Student: The target is an S-protein homolog from Eucalyptus, with this sequence: MGKVTVLINNRLGGDAILRVHCKSKNNDLGVHDIKESWSFSFTPKFFGGTLFFCSFSWPGRFEWFDIYKEKRDVRFCEQCIWKISPKGPCRLSDSAEFDVCYPWNPKPPM

The starting nanobody, numbered sequentially along its chain, is: EVQLVESGGGVVQPGGSLRLSCVASRIGYILPNVAWYRQTPGNQRDWLATILRSGETFYADSVKGRFTVSRDNAKNTVYLQMNSLRPEDTALYYCRDQRIKYWGQGTLVTVSS

Predicted complex (target, then binder):
Amino acid sequence: MGKVTVLINNRLGGDAILRVHCKSKNNDLGVHDIKESWSFSFTPKFFGGTLFFCSFSWPGRFEWFDIYKEKRDVRFCEQCIWKISPKGPCRLSDSAEFDVCYPWNPKPPM
Amino acid sequence: EVQLVESGGGVVQPGGSLRLSCVASRIGYILPNVAWYRQTPGNQRDWLATILRSGETFYADSVKGRFTVSRDNAKNTVYLQMNSLRPEDTALYYCRDQRIKYWGQGTLVTVSS
């Protein structure tokens, strides 16, 4: 398994700062206040199951999303590039469009 | 079979600059989205930057502000401009199209005094 990079791009609009806090089972990546973008890298596990779940917050909003889920993503990106807007996260696809979009998670994973 | 070919590497002093180039091996192959990676011995390749066919760009935090990816569609060439180079930037640099399975030879960048 090759190294994977997740890039989170702030597309909230205006001058809003996107606050992101990502965790996996074994790693807490800390809080990052993103003006433009932030990235992190990891090597997926041999048997699958790598999960990074994140909180996303900005004035008036607090949302959750699994920014990397191995079963969903490993076949589609080694650099997993996301744009975050109030409507939700969208990832860059093979068609060179940010057209793989998801709703925000209703609750954080426990 | 198409391959991407990297060039422009060399030896520079810390604080120096280099511009790398990425071209296709076959005339008529229009470069799609292109990503730059680098690799040091014994380590996996690190993603650095991606440029889309549209010209939109994305950067890893490790190089944001120092490296600029660009393309000249008339020349069917993608570039990586590397400024403020540091010894830790010493690596073999590759450009990649995700549709091409194999990596090219890369171009070596050495940053030393």

Tutor: All the structures and binding effects we discuss are computed, and none is measured.

Student: Q98M in the binder: keep or toss, binding-wise?

Tutor: Keep; predicted binding improves. In CDR3, Q98 hydrogen-bonds to target D94, whereas methionine rests against target L92. Binder W47 also gains a hydrogen bond to target Q79. Covering a leucine with a flexible, nonpolar side chain may be worth more than a polar bond that competes with water. This becomes the best design so far.

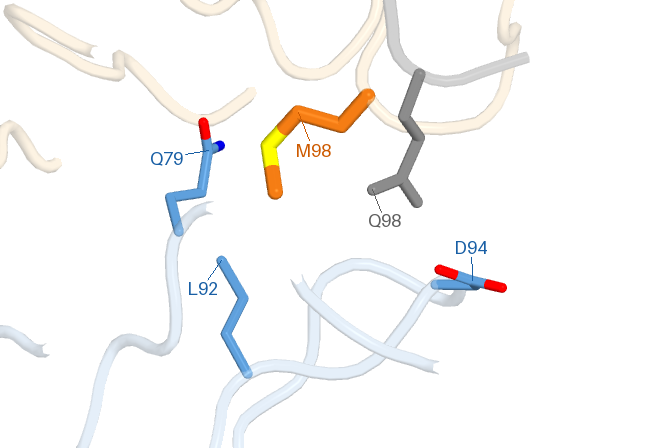
Q98M near target Q79, L92 and D94, with the old side chain gray, the new one orange and target residues blue. Throughout, dashed lines are the polar contacts of just the one model drawn; some don't hold up in repeat predictions, and the text doesn't count them.

Student: What's the verdict on adding R99K?

Tutor: Neutral, with predicted binding about the same. Arginine and lysine both lie against target D94 from this CDR3 position, and both are positive, which probably makes them interchangeable here. R99 stays.

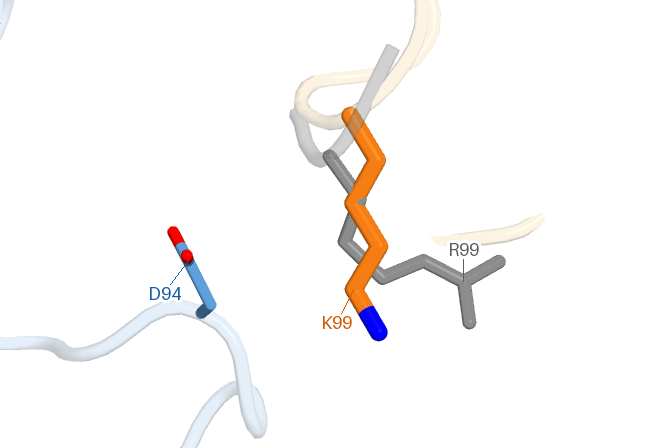
R99K beside target D94.

Student: If you tried N33K+T50Y+L52V, what would you anticipate for binding?

Tutor: A large predicted decline. In CDR1, K33 keeps the contact with target A96 and adds a hydrogen bond to the backbone of target S93. In CDR2, Y50 trades threonine's hydrogen bond to target Q79 for contact with I81, while V52 still meets target L92. Elsewhere, binder Q44 and W47 lose hydrogen bonds to target T43 and Q79, and binder M98 leaves L92. The larger side chains may shift the fit, but no single substitution can be blamed, and none is kept.

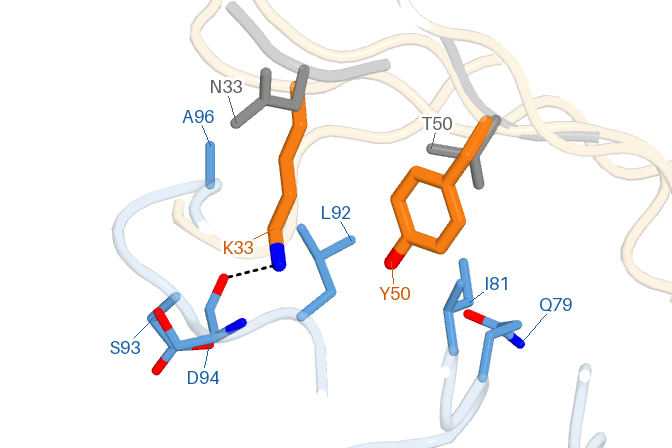
N33K+T50Y among target Q79, I81, S93 and A96.

Student: Is F58D+M98A+R99H likely to gain or lose affinity?

Tutor: Likely to lose a great deal, so it is dropped. The variant has no reliable predicted placement, leaving only the old contacts to reason from. F58 in CDR2 sits against target L7, N9, I81, K83 and F98, while binder M98 meets target L92 and R99 meets target D94. Putting a charged aspartate on that largely nonpolar patch and shortening the methionine could both be costly.

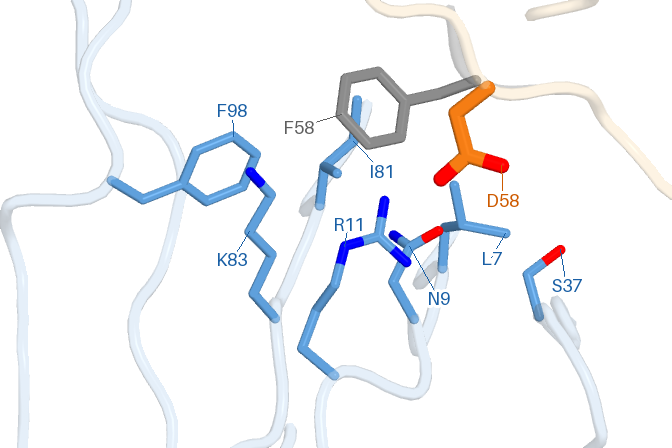
F58D laid onto the earlier design's pose, near target L7, N9, I81, K83 and F98.

Student: L52I+R53Y+R99K: keep or toss?

Tutor: Keep; modelled binding improves. I52 holds the contact with target L92 and also reaches A96. Next door in CDR2, R53 has no lasting partner, but tyrosine lies against target A96 and E97 and hydrogen-bonds to E97. K99 now only grazes target D94. Since R99K alone is neutral, I suspect the CDR2 pair, though their shares can't be separated. All three substitutions enter the best design so far.

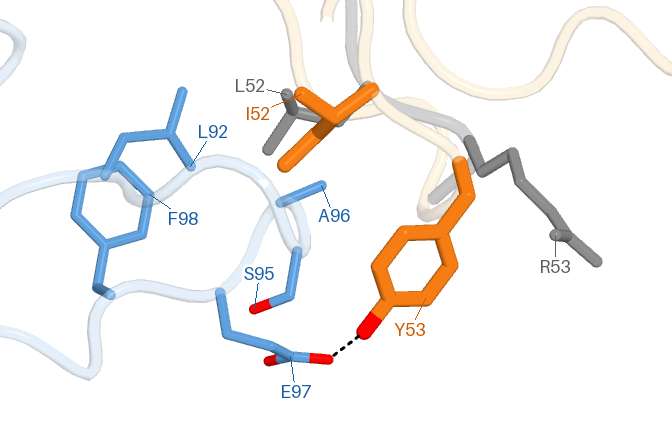
L52I+R53Y with target L92, A96 and E97.

Student: What's the verdict on N33K+Y53F+F58L?

Tutor: Unfavourable, with much weaker binding predicted, so we leave it. No dependable arrangement of the complex emerges. Phenylalanine lacks the hydroxyl that Y53 can offer target E97, leucine has less surface for the patch around target L7 and I81, and lysine brings a charge to a position beside target A96. Any of these might contribute.

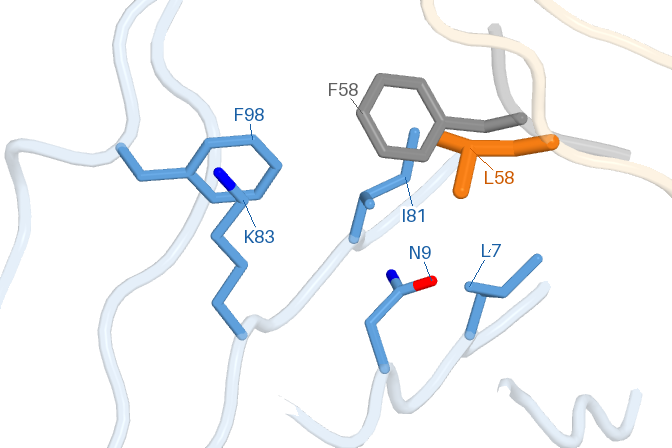
F58L with target L7, N9, I81, K83 and F98.

Student: What would you anticipate from E56W alone?

Tutor: A steep decline in predicted binding. E56 in CDR2 forms salt bridges with target R11 and K83, and with tryptophan there the binder can't be placed with any certainty. This round isolates the position, and suggests that those positive side chains want an acidic partner, although tryptophan's bulk may hurt too. E56 stays.

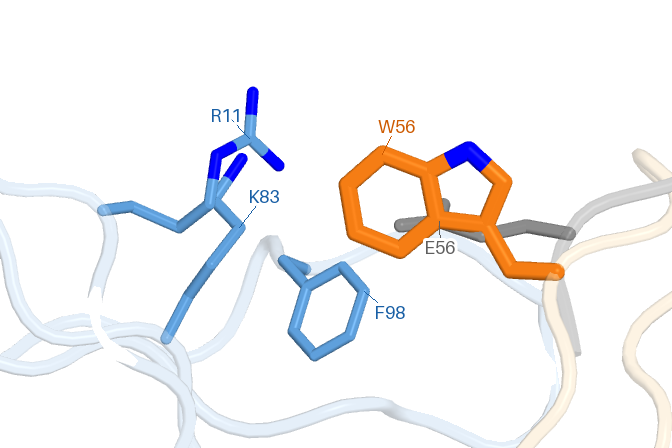
E56W near target R11, K83 and F98.

Student: Assess whether I52F is likely to gain or lose affinity.

Tutor: Likely to lose it, by a wide margin. Phenylalanine still meets target L92 but exchanges A96 for target F98. Binder Y53 loses its contact with A96 and its hydrogen bond to target E97, and binder W47 leaves target I81. New hydrogen bonds from binder Y37 and Q44 apparently don't compensate. The ring seems to unsettle its neighbours, and I52 is retained.

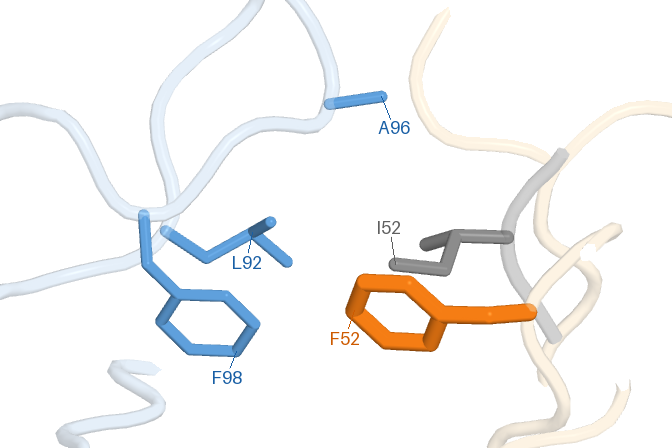
I52F beside target L92, A96 and F98.

Student: G28N+I30R+P32K: keep or toss?

Tutor: Keep; binding is predicted to improve. These CDR1 positions make no sustained contact with the target before or after, and the one gain is that binder M98 now also reaches target A96. Replacing glycine and proline could alter the loop's shape, but the contacts don't really explain the result. This is now the best design so far.

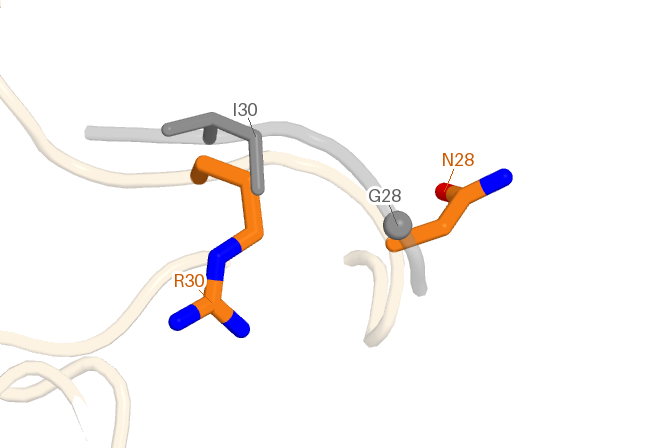
G28N+I30R, with no target residue near enough to draw.

Student: What's the verdict on R30I+I52S+Y53R?

Tutor: Unfavourable, with far weaker computed binding. Position 30 still has no regular partner. Serine only brushes target L92 and A96, which isoleucine covers, and R53 keeps A96 but loses target E97. Some contacts appear elsewhere, while framework residues Q44, D46 and W47 each give one up. A small polar residue at 52 plausibly suits this nonpolar spot poorly, though it isn't tested alone. Nothing carries forward.

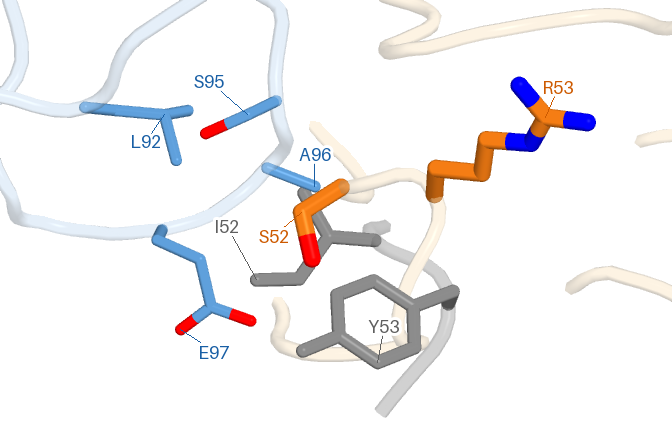
I52S+Y53R with target L92, S95, A96 and E97.

Student: If you tried T50A+Y53H+E56Y, what would you expect?

Tutor: A large drop in modelled binding. Alanine can't make T50's hydrogen bond to target Q79. Histidine preserves much of tyrosine's role, touching target A96 and hydrogen-bonding to its backbone and to E97. Y56, however, merely skims target R11, and the salt bridges vanish. Binder F58 also loses target K83, and W47 its bond to Q79. Given E56W, the missing glutamate is my leading suspect. The set is discarded.

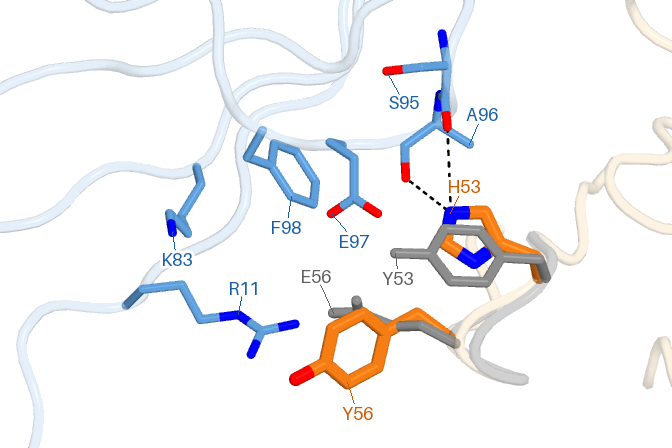
Y53H+E56Y near target R11, K83, A96 and E97.

Student: Would I52K+E56Y+M98L gain or lose affinity?

Tutor: It is expected to lose heavily, and isn't kept. Its position on the target is too uncertain to describe new contacts. Lysine puts a charge where isoleucine meets nonpolar target L92 and A96, and tyrosine again removes the acid facing target R11 and K83. In that company, we can't tell whether leucine could replace binder M98 against L92 and A96.

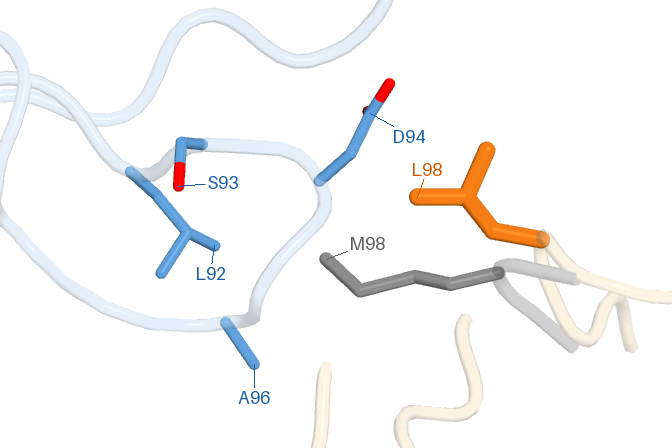
M98L laid onto the earlier design's pose, near target L92, S93, D94 and A96.

Student: I52V+E56L+I100R: keep or toss?

Tutor: Toss; predicted binding worsens sharply. The shorter valine keeps target L92 but no longer reaches A96. L56 replaces the salt bridges with only glancing contact at target R11 and F98. Position 100 in CDR3 doesn't engage the target with either side chain, and binder Q44, D46 and W47 lose some packing. The result again fits a need for negative charge at 56, without isolating it.

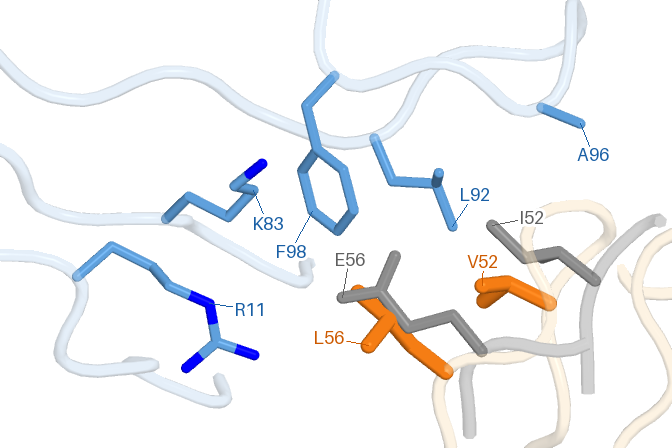
I52V+E56L with target R11, K83, L92, A96 and F98.

Student: What's the verdict on I52F now that CDR1 has changed?

Tutor: Unfavourable again, with much weaker binding expected. The ring meets target L92 and F98 in place of L92 and A96. As before, binder Y53 comes off A96 and W47 comes off target I81. Seeing this in both backgrounds strengthens the inference that shape matters at 52 as well as hydrophobicity. Isoleucine stays.

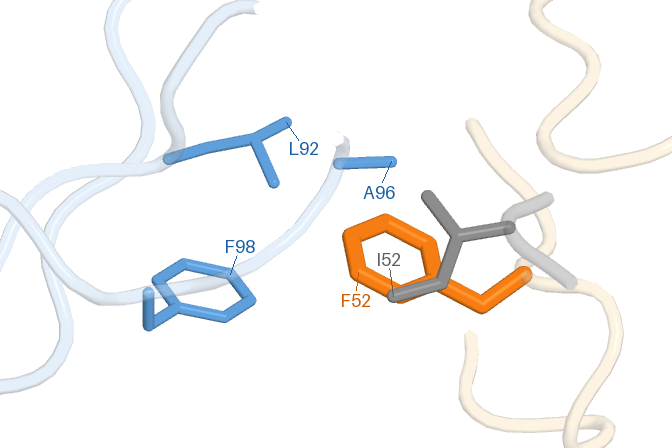
I52F with target L92, A96 and F98.

Student: What outcome would you anticipate for N33Y+I52W+Y53R?

Tutor: A severe decline in predicted binding, so it is set aside. No trustworthy bound structure is available. Binder N33, I52 and Y53 all gather around target A96, so large rings at 33 and 52 may crowd that spot, while arginine replaces the tyrosine that bonds to target E97.

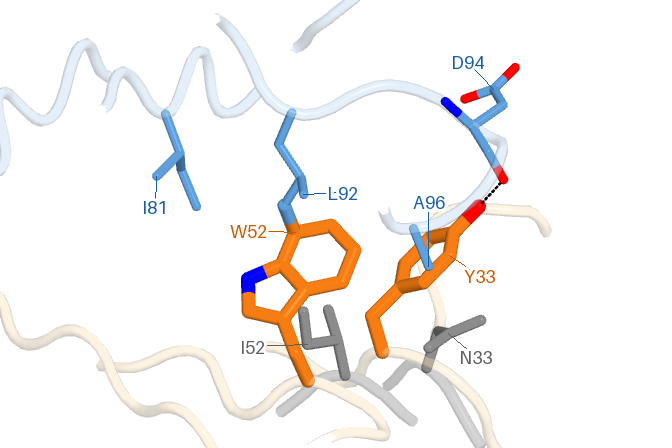
N33Y+I52W near target I81, L92, D94 and A96.

Student: Assess A35Q+Y53R+Y59V: a gain or a loss of affinity?

Tutor: A predicted loss, though a more moderate one. Q35 in CDR1 turns alanine's faint touch on target Q79 into a hydrogen bond, and binder Y37 gains one too, but W47 and T50 lose theirs to the same residue. R53 loses target A96 and hardly reaches E97, while position 59 only grazes target L7 either way. Binder K101 gains a salt bridge to target D94, and Q44 loses its bond to target T43. Q79 seems simply to change partners while the tyrosine's contacts go missing. The best design so far stands.

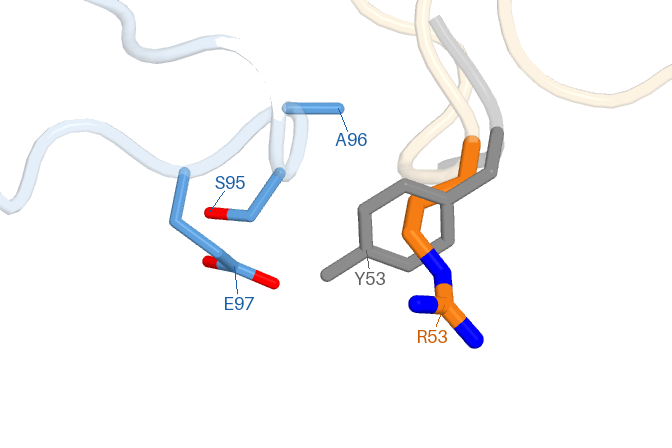
Y53R beside target S95, A96 and E97.

Student: I52L+Y53D+R96K: keep or toss?

Tutor: Toss; computed binding worsens. Leucine holds target L92 but lets go of A96. D53 has none of tyrosine's contacts, perhaps because it is short and shares the negative charge of target E97. In CDR3, binder R96 forms a salt bridge with target E78 that lysine doesn't reproduce, despite having the same charge. Each substitution removes something, so the cost can't be assigned to one.

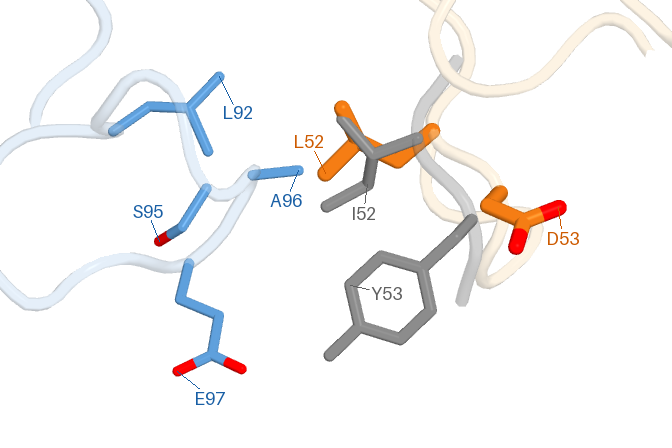
I52L+Y53D with target L92, S95, A96 and E97.

Student: Which design is best overall?

Tutor: The one carrying G28N+I30R+P32K+L52I+R53Y+Q98M+R99K, which has a confidently modelled interface and is predicted to bind far better than the start: EVQLVESGGGVVQPGGSLRLSCVASRINYRLKNVAWYRQTPGNQRDWLATIIYSGETFYADSVKGRFTVSRDNAKNTVYLQMNSLRPEDTALYYCRDMKIKYWGQGTLVTVSS

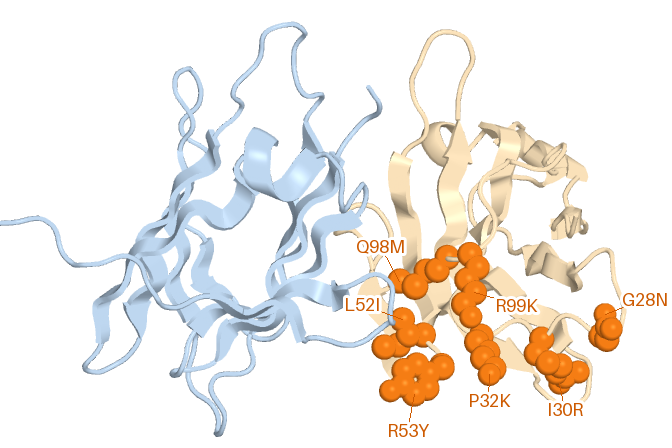
The whole final complex, with the target pale blue, the binder pale orange and side chains that differ from the start as orange spheres.

Student: So what does this target want from a binder?

Tutor: The predictions favour medium-sized nonpolar side chains against target L92 and A96, namely binder I52 and M98, with Y53 covering A96 and hydrogen-bonding to target E97. They favour an acid at binder 56, facing target R11 and K83, and the ring of F58 on the patch around target L7, I81 and F98. Single substitutions support the choices at 52, 56 and 98, while the evidence for 53 and 58 comes from combinations.

The framework also carries much of the modelled interface, though its contact residues are never varied. Binder W47 lies on target T5, L7, Q79 and I81, binder Q44 and D46 hold the region around target K3, and binder D61 and K64 bond to the target strand from S37 to S39. From the loops, T50 pairs with target Q79 and R96 with target E78.

The predictions argue against removing the charge at 56 or placing an aromatic ring at 52. Less directly, they disfavour small or charged residues at 52 and replacing Y53 or F58. They also caution against judging a substitution by the new hydrogen bonds alone, since existing contacts can be lost in exchange.